Nanobody design against a Bacteroidota plasmid stabilization system protein

The site on this plasmid stabilization system protein from Bacteroidota poses a problem of mixed chemistry. Its mostly helical surface sets leucines and aromatic rings beside acidic side chains, so a binder has to cover nonpolar groups without leaving charged ones buried and unpaired. All structures and outcomes here are computed predictions, with no laboratory measurement behind them.

Target sequence, possibly one domain of the protein: MAFKEIVWSELAKIEFANILDFYLQRNGNANYSLKLLNEVEELMLTLGQNELIGRLTSNKFTRTIPMKYYAVFYEINESRIEIVSFWDNRQNPDKRKVK

Starting nanobody: QVQLVESGGGLVQPGGSLRLSCAASGFTISDAFMIWVRQAPGKGPEWIAYISMNGVTFRDDSTKGRFTISRDNAKNTLYLQMTSLKPEDTALYYCARVFPFSSPGIYRGPGTQVTVSS

Predicted starting complex, target first:
Amino acid sequence: MAFKEIVWSELAKIEFANILDFYLQRNGNANYSLKLLNEVEELMLTLGQNELIGRLTSNKFTRTIPMKYYAVFYEINESRIEIVSFWDNRQNPDKRKVK
Amino acid sequence: QVQLVESGGGLVQPGGSLRLSCAASGFTISDAFMIWVRQAPGKGPEWIAYISMNGVTFRDDSTKGRFTISRDNAKNTLYLQMTSLKPEDTALYYCARVFPFSSPGIYRGPGTQVTVSS
């Protein structure tokens, strides 16, 4: 297979889980969180097929893919793609570690 | 290898109760988003209950107060406690892992039939 395995860092898992839980609690239903889960799964499949679709960030090795309200940050090595952050763009951009 | 196996379904009278189980192997159930889905004949799938990795639970409005999702991390098992069952609850019930961080895709079990009839 030409596809690389996608793995998620502990930080990215926590960030994504917190976003889903926030909308479960705020909305009182799972509709948005389940929609977001499906969209992220589709993006991960696309990323596995096309690892260079994200733009390079200022640190020259982390890449980013925009979603409507989020940014996905990832890094590539010889065997896999690591999701290093799942960022909610509605947060203060000064808190974001990678620009 | 990921597997999900449901059990606990059967025939029950209206007003009765059932507890469904979903035994998971090949992954740690608390590391995933888990759902219960039902599908009645001639209808599309209906997501009825949800438990997040953080243990936050939600359930569809139509089952509010009657169905409770839970898990036992030591047994790697997901549960659905159903009470006050009605004929419209008749369906195939299955659990699913919706987002595996290290293994992509949605994985569901074969399901367990719940039939509510006099």

Numbering is sequential along each chain, not by an antibody scheme. At the start, binder F33 (CDR1), W47 (framework), Y50 and F58 (CDR2) cover target L20, L24, L34 and L37. In CDR3, F99 and F101 meet target W8 and F16. Binder S52 and N54 hydrogen-bond to target D21, and the G105 backbone to target E41. Each round alters the reference, meaning the best design so far.

1. The predicted effect of V98T on binding, judged against the starting design, is neutral. In CDR3, valine rests against target L37, whereas the similarly sized but more polar threonine only grazes L37 and E41. Binder F99 gains contact with target M44, which may offset the loss. The reference keeps V98.

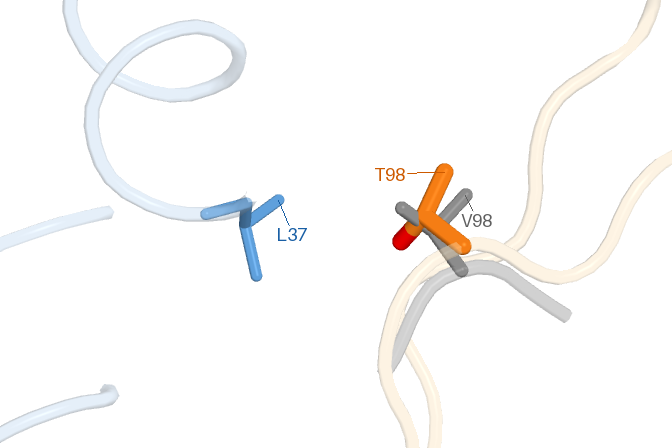
V98T beside target L37, with the old side chain gray, the new one orange and the target blue. Dashes in these pictures mark polar contacts in a single prediction; the text follows the consensus of the predictions, so the two can differ.

2. The computed change in binding for M53F+V56K is an increase. In CDR2, M53 hardly reaches target K13 and A17, while phenylalanine lies against both. K56 keeps valine's contact with target D21 and adds a salt bridge. Either substitution could account for the gain, and both enter the reference.

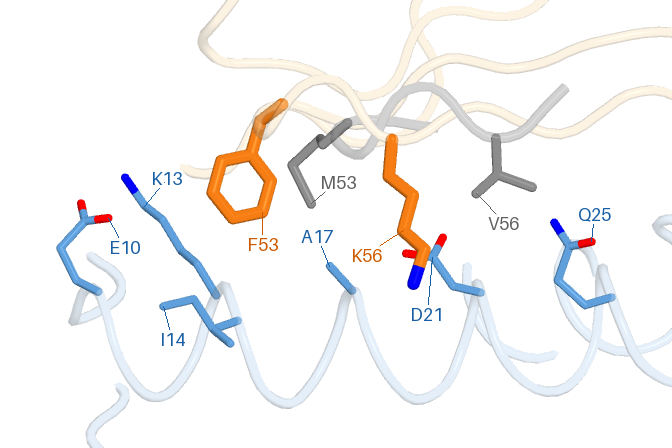
M53F+V56K with target K13, A17, D21 and their neighbours.

3. In silico, I106F should leave affinity about the same. This CDR3 isoleucine skims target N38 and E41, and phenylalanine skims only E41, so the ring seems to find little to cover. Binder F53 gains target I14 while binder F101 loses target F16. I106 stays.

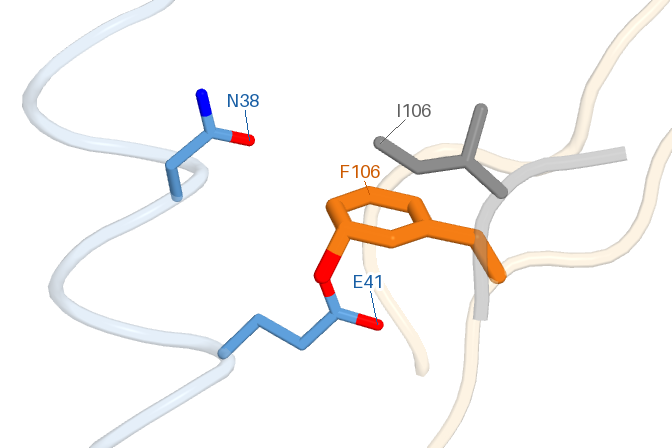
I106F near target N38 and E41.

4. Binding-wise, the K56N variant is predicted to be improved. Lysine's packing and salt bridge with target D21 give way to a hydrogen bond from asparagine. A short neutral donor may fit this version of the interface better than a long, flexible cation. N56 is carried forward.

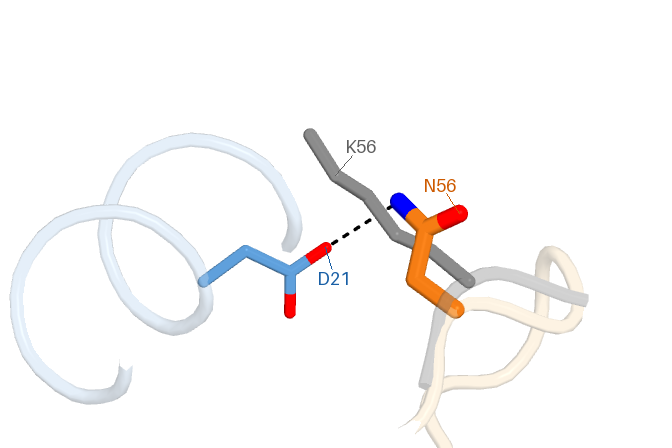
K56N beside target D21.

5. Carrying V98I+F99V+S102L, the binder is greatly impaired in modelled binding. No reliable pose emerges, so only the old contacts offer clues. V98 and S102 scarcely meet the target, but F99 sits among target W8, F16, L37, V40, E41 and M44. Shrinking that ring is a plausible cause, though it is not isolated here. The reference stands.

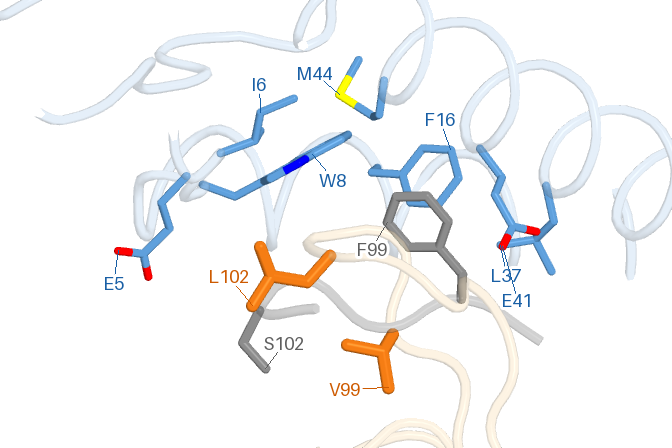
F99V and S102L with target E5, I6, W8, F16, L37, E41 and M44.

6. The predicted effect of F58L on binding is a reduction. Leucine keeps the ring's contacts with target L24, G28 and N29 but misses Q25. Binder W47 also loses target L34, and binder D61 loses target G28. A hydrogen bond gained between binder S52 and target D21 apparently does not compensate. F58 stays.

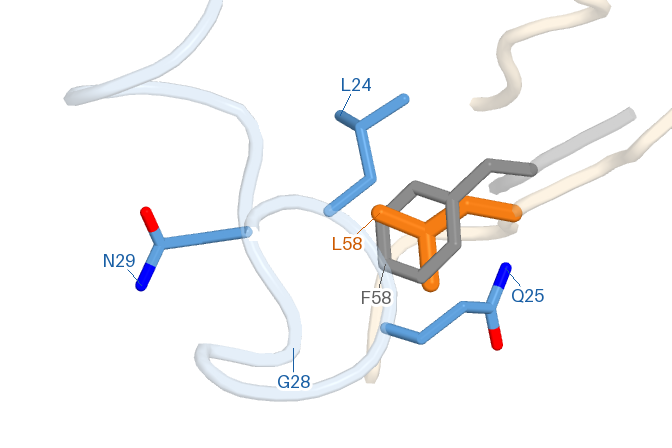
F58L with target L24, Q25, G28 and N29.

7. The computed change in binding for N56F+S102D+G105A is a large decrease, and the binder cannot be placed with confidence. Phenylalanine cannot reproduce N56's hydrogen bond to target D21, aspartate may bring like charge near target E5, and alanine may disturb the backbone that bonds to target E41. These causes cannot be separated, and none of the substitutions is kept.

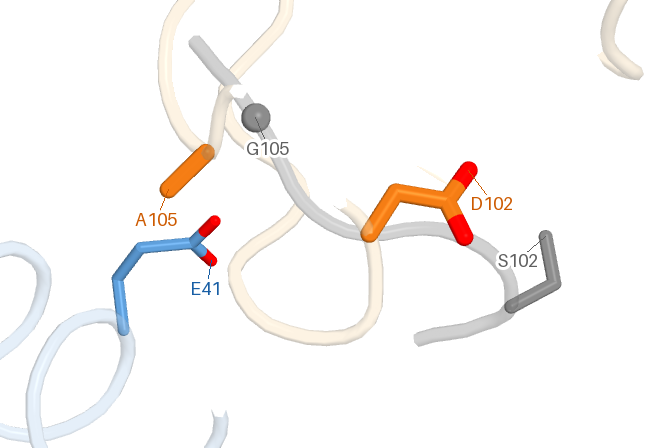
G105A and S102D laid onto the earlier design's pose, with target E41.

8. In silico, F101P should lower affinity sharply. F101 lies against target W8, K13 and F16, and the variant has no dependable pose. Proline both removes the aromatic surface and constrains the CDR3 backbone, either of which could matter. The reference keeps F101.

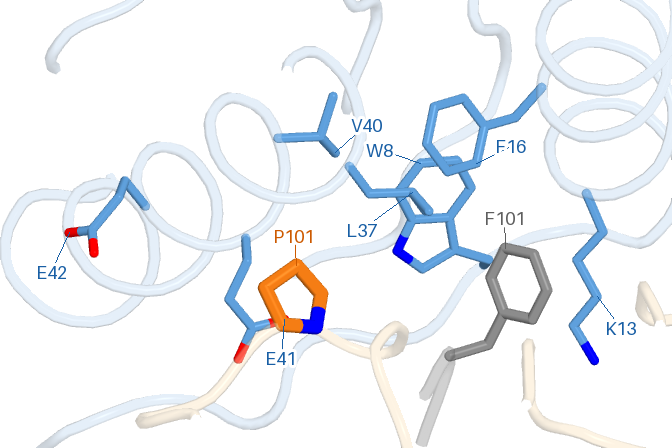
F101P laid onto the earlier design's pose, with target residues including W8, K13 and F16.

9. Binding-wise, the F99A variant is predicted to be severely impaired, and its placement is uncertain. A methyl group presumably cannot fill the space the ring occupies among target W8, F16, L37, V40, E41 and M44. This single substitution supports the suspicion about F99V in round 5. F99 stays.

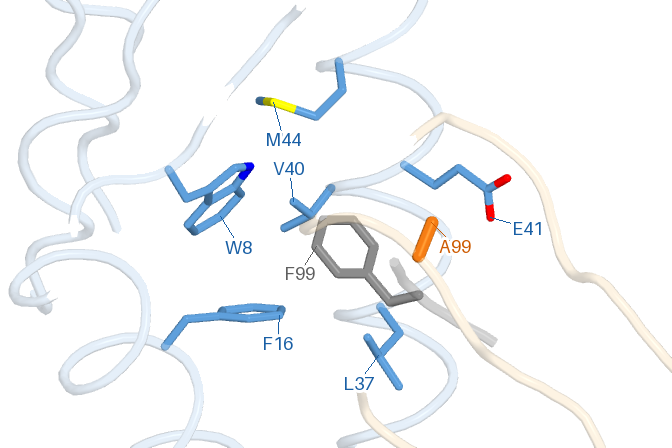
F99A among target W8, F16, L37, V40, E41 and M44.

10. Carrying F33L+Y50W+F58R, the binder falls far below the reference in predicted binding. F33 covers target F16, A17, L20 and L37, while Y50 and F58 share target L24. The variant yields no trustworthy pose. Reshaping this nonpolar surface while adding a charge may spoil the fit, but no single substitution can be blamed. The reference stands.

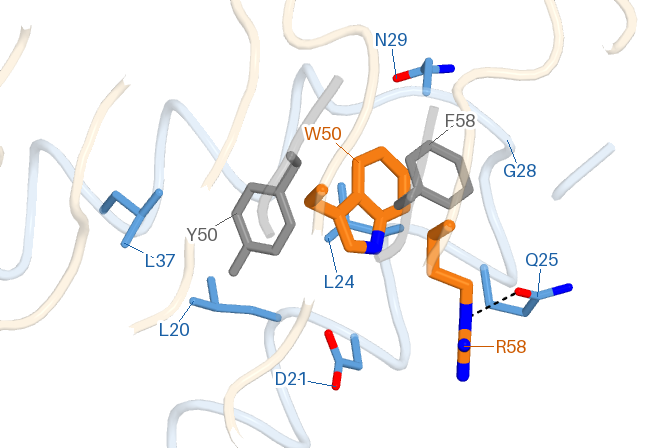
F58R and Y50W with target residues including L20, L24, Q25 and L37.

11. The computed change in binding for N56K+F58L+P100S is an increase. K56 leans on target D21 in place of the hydrogen bond, L58 trades target Q25 for A30, and position 100 makes no lasting contact before or after. Binder Y50 gains target A30, L34 and L37, although binder F33 loses A17 and binder D61 loses G28. Rounds 4 and 6 disfavor K56 and L58 individually, so context seems to matter. Serine might relax CDR3, but the contacts do not establish this. All three enter the reference.

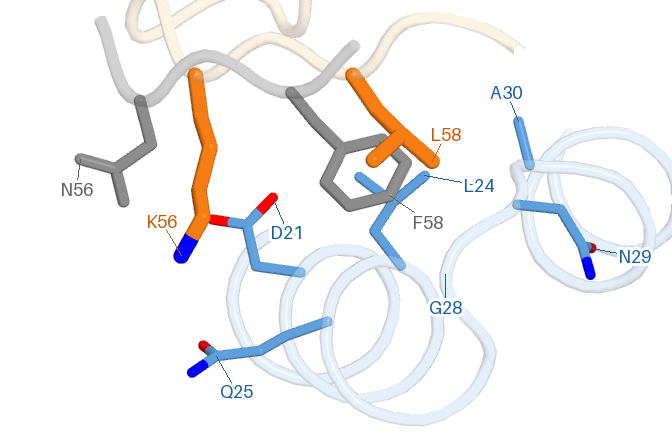
F58L and N56K with target D21, L24, Q25, G28, N29 and A30.

12. In silico, L58A+F101P+I106F should lower affinity greatly, and no clear pose results. The substitutions remove side chains that meet target L24 and G28 to A30 (L58), W8, K13 and F16 (F101), and E41 (I106). Given round 8, F101P may be enough to explain the drop. The reference is retained.

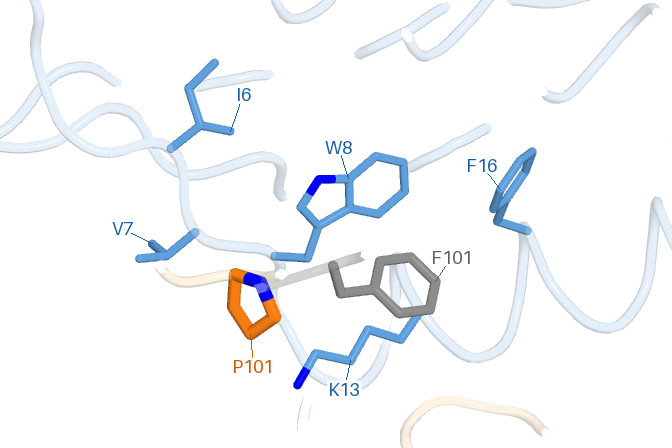
F101P with target I6, V7, W8, K13 and F16.

13. Binding-wise, the F33W variant is predicted to be improved. Phenylalanine now touches target L20 and L37, and tryptophan holds both while extending to F16 and A17. Binder Y50 also gains target S33. The broader indole probably covers this nonpolar helical surface more completely. W33 is carried forward.

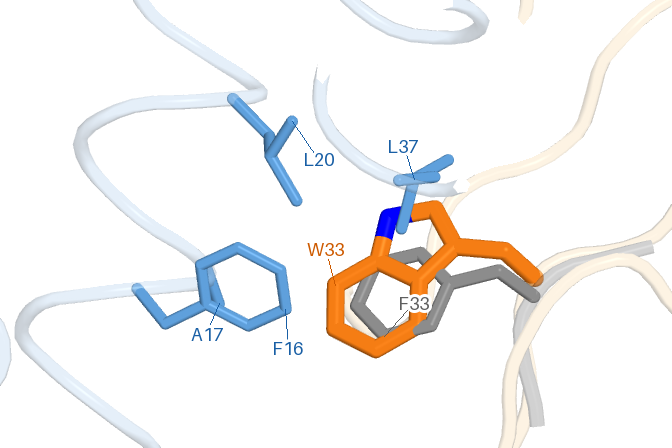
F33W with target F16, A17, L20 and L37.

14. Carrying W33Q+K56D+V98Y, the binder is heavily impaired in modelled binding. Glutamine keeps only target L37 from tryptophan's contacts, and D56 puts a negative charge close to target D21. Y98 settles on target L34, which valine only brushes, but binder W47 loses its hydrogen bond to target N31 and binder I106 leaves target E41. Lost coverage and repulsion may both contribute. The reference stands.

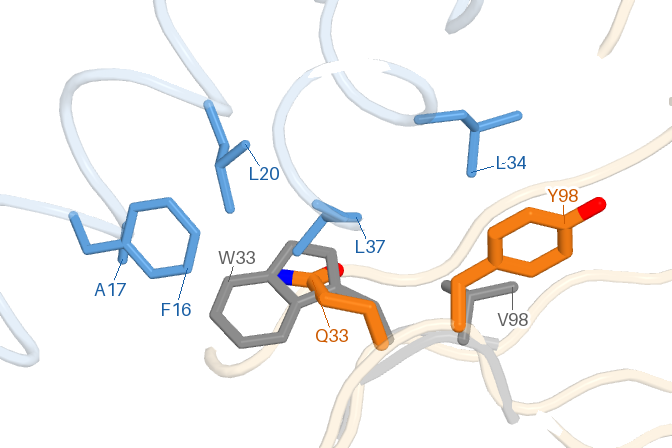
W33Q and V98Y with target F16, A17, L20, L34 and L37.

15. The predicted effect of K56N, judged against the current reference, is a reduction in binding. Asparagine still touches target D21 and adds a hydrogen bond, and binder D31 gains a salt bridge with target K13. However, binder W33 shifts from target F16 and A17 to L24 and S33, and binder W47 loses target A30. This altered packing may explain the reversal from round 4. K56 stays.

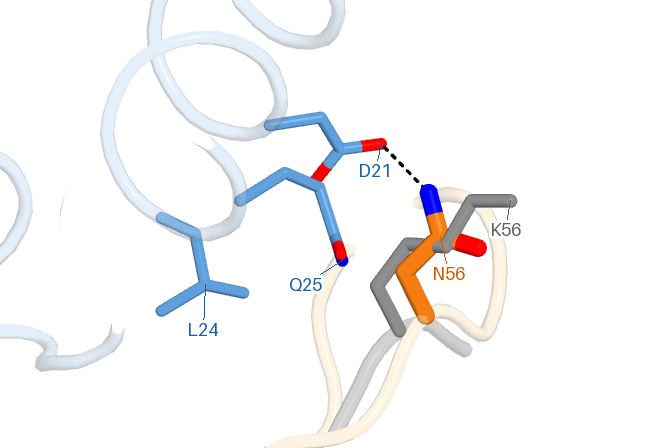
K56N with target D21, L24 and Q25.

16. The computed change in binding for K56V is essentially none. Valine touches target D21, as lysine does, and also reaches Q25, which suggests that a positive charge is dispensable here. The reference keeps K56.

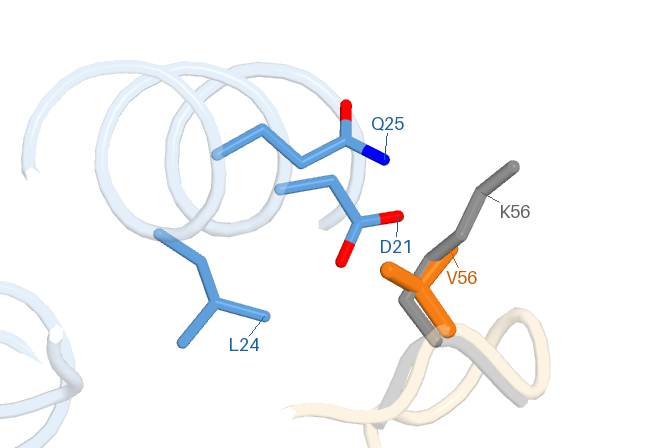
K56V with target D21, L24 and Q25.

The best design comes from round 13. It carries F33W+M53F+V56K+F58L+P100S, has a confidently modelled interface and is predicted to bind far better than the start.

Final sequence: QVQLVESGGGLVQPGGSLRLSCAASGFTISDAWMIWVRQAPGKGPEWIAYISFNGKTLRDDSTKGRFTISRDNAKNTLYLQMTSLKPEDTALYYCARVFSFSSPGIYRGPGTQVTVSS

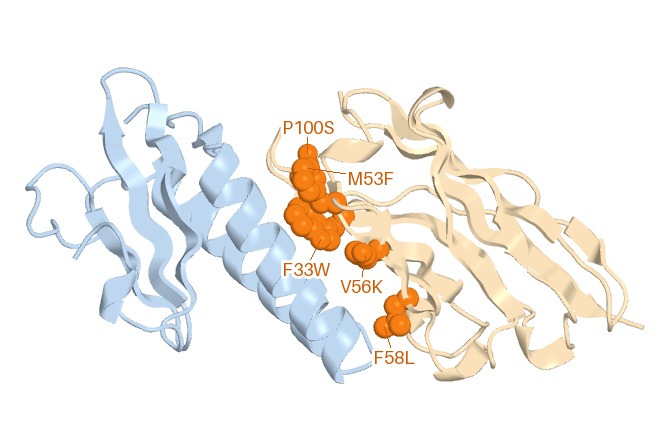
The final complex, with the target pale blue, the binder pale orange and side chains that differ from the start as orange spheres.

Against this target, the predictions favor aromatic coverage of the nonpolar surface. Binder F99 and F101 carry the contact around target W8 and F16, and tryptophan outperforms phenylalanine at binder position 33. Binder W47, Y50 and L58 extend the interface over target L24, A30 and L34, although L58 is favored only in combination with other substitutions. The target's acids keep neutral hydrogen-bond partners: binder S52 and N54 for D21, and the G105 backbone for E41.

Binder position 56 accepts lysine, valine or asparagine, with a preference that depends on the surrounding design, while V98T and I106F make little predicted difference. The clearest things to avoid are a small side chain at 99 and proline at 101. On weaker evidence from combined substitutions, the predictions also disfavor giving up the ring at 33 or placing an acid beside target D21.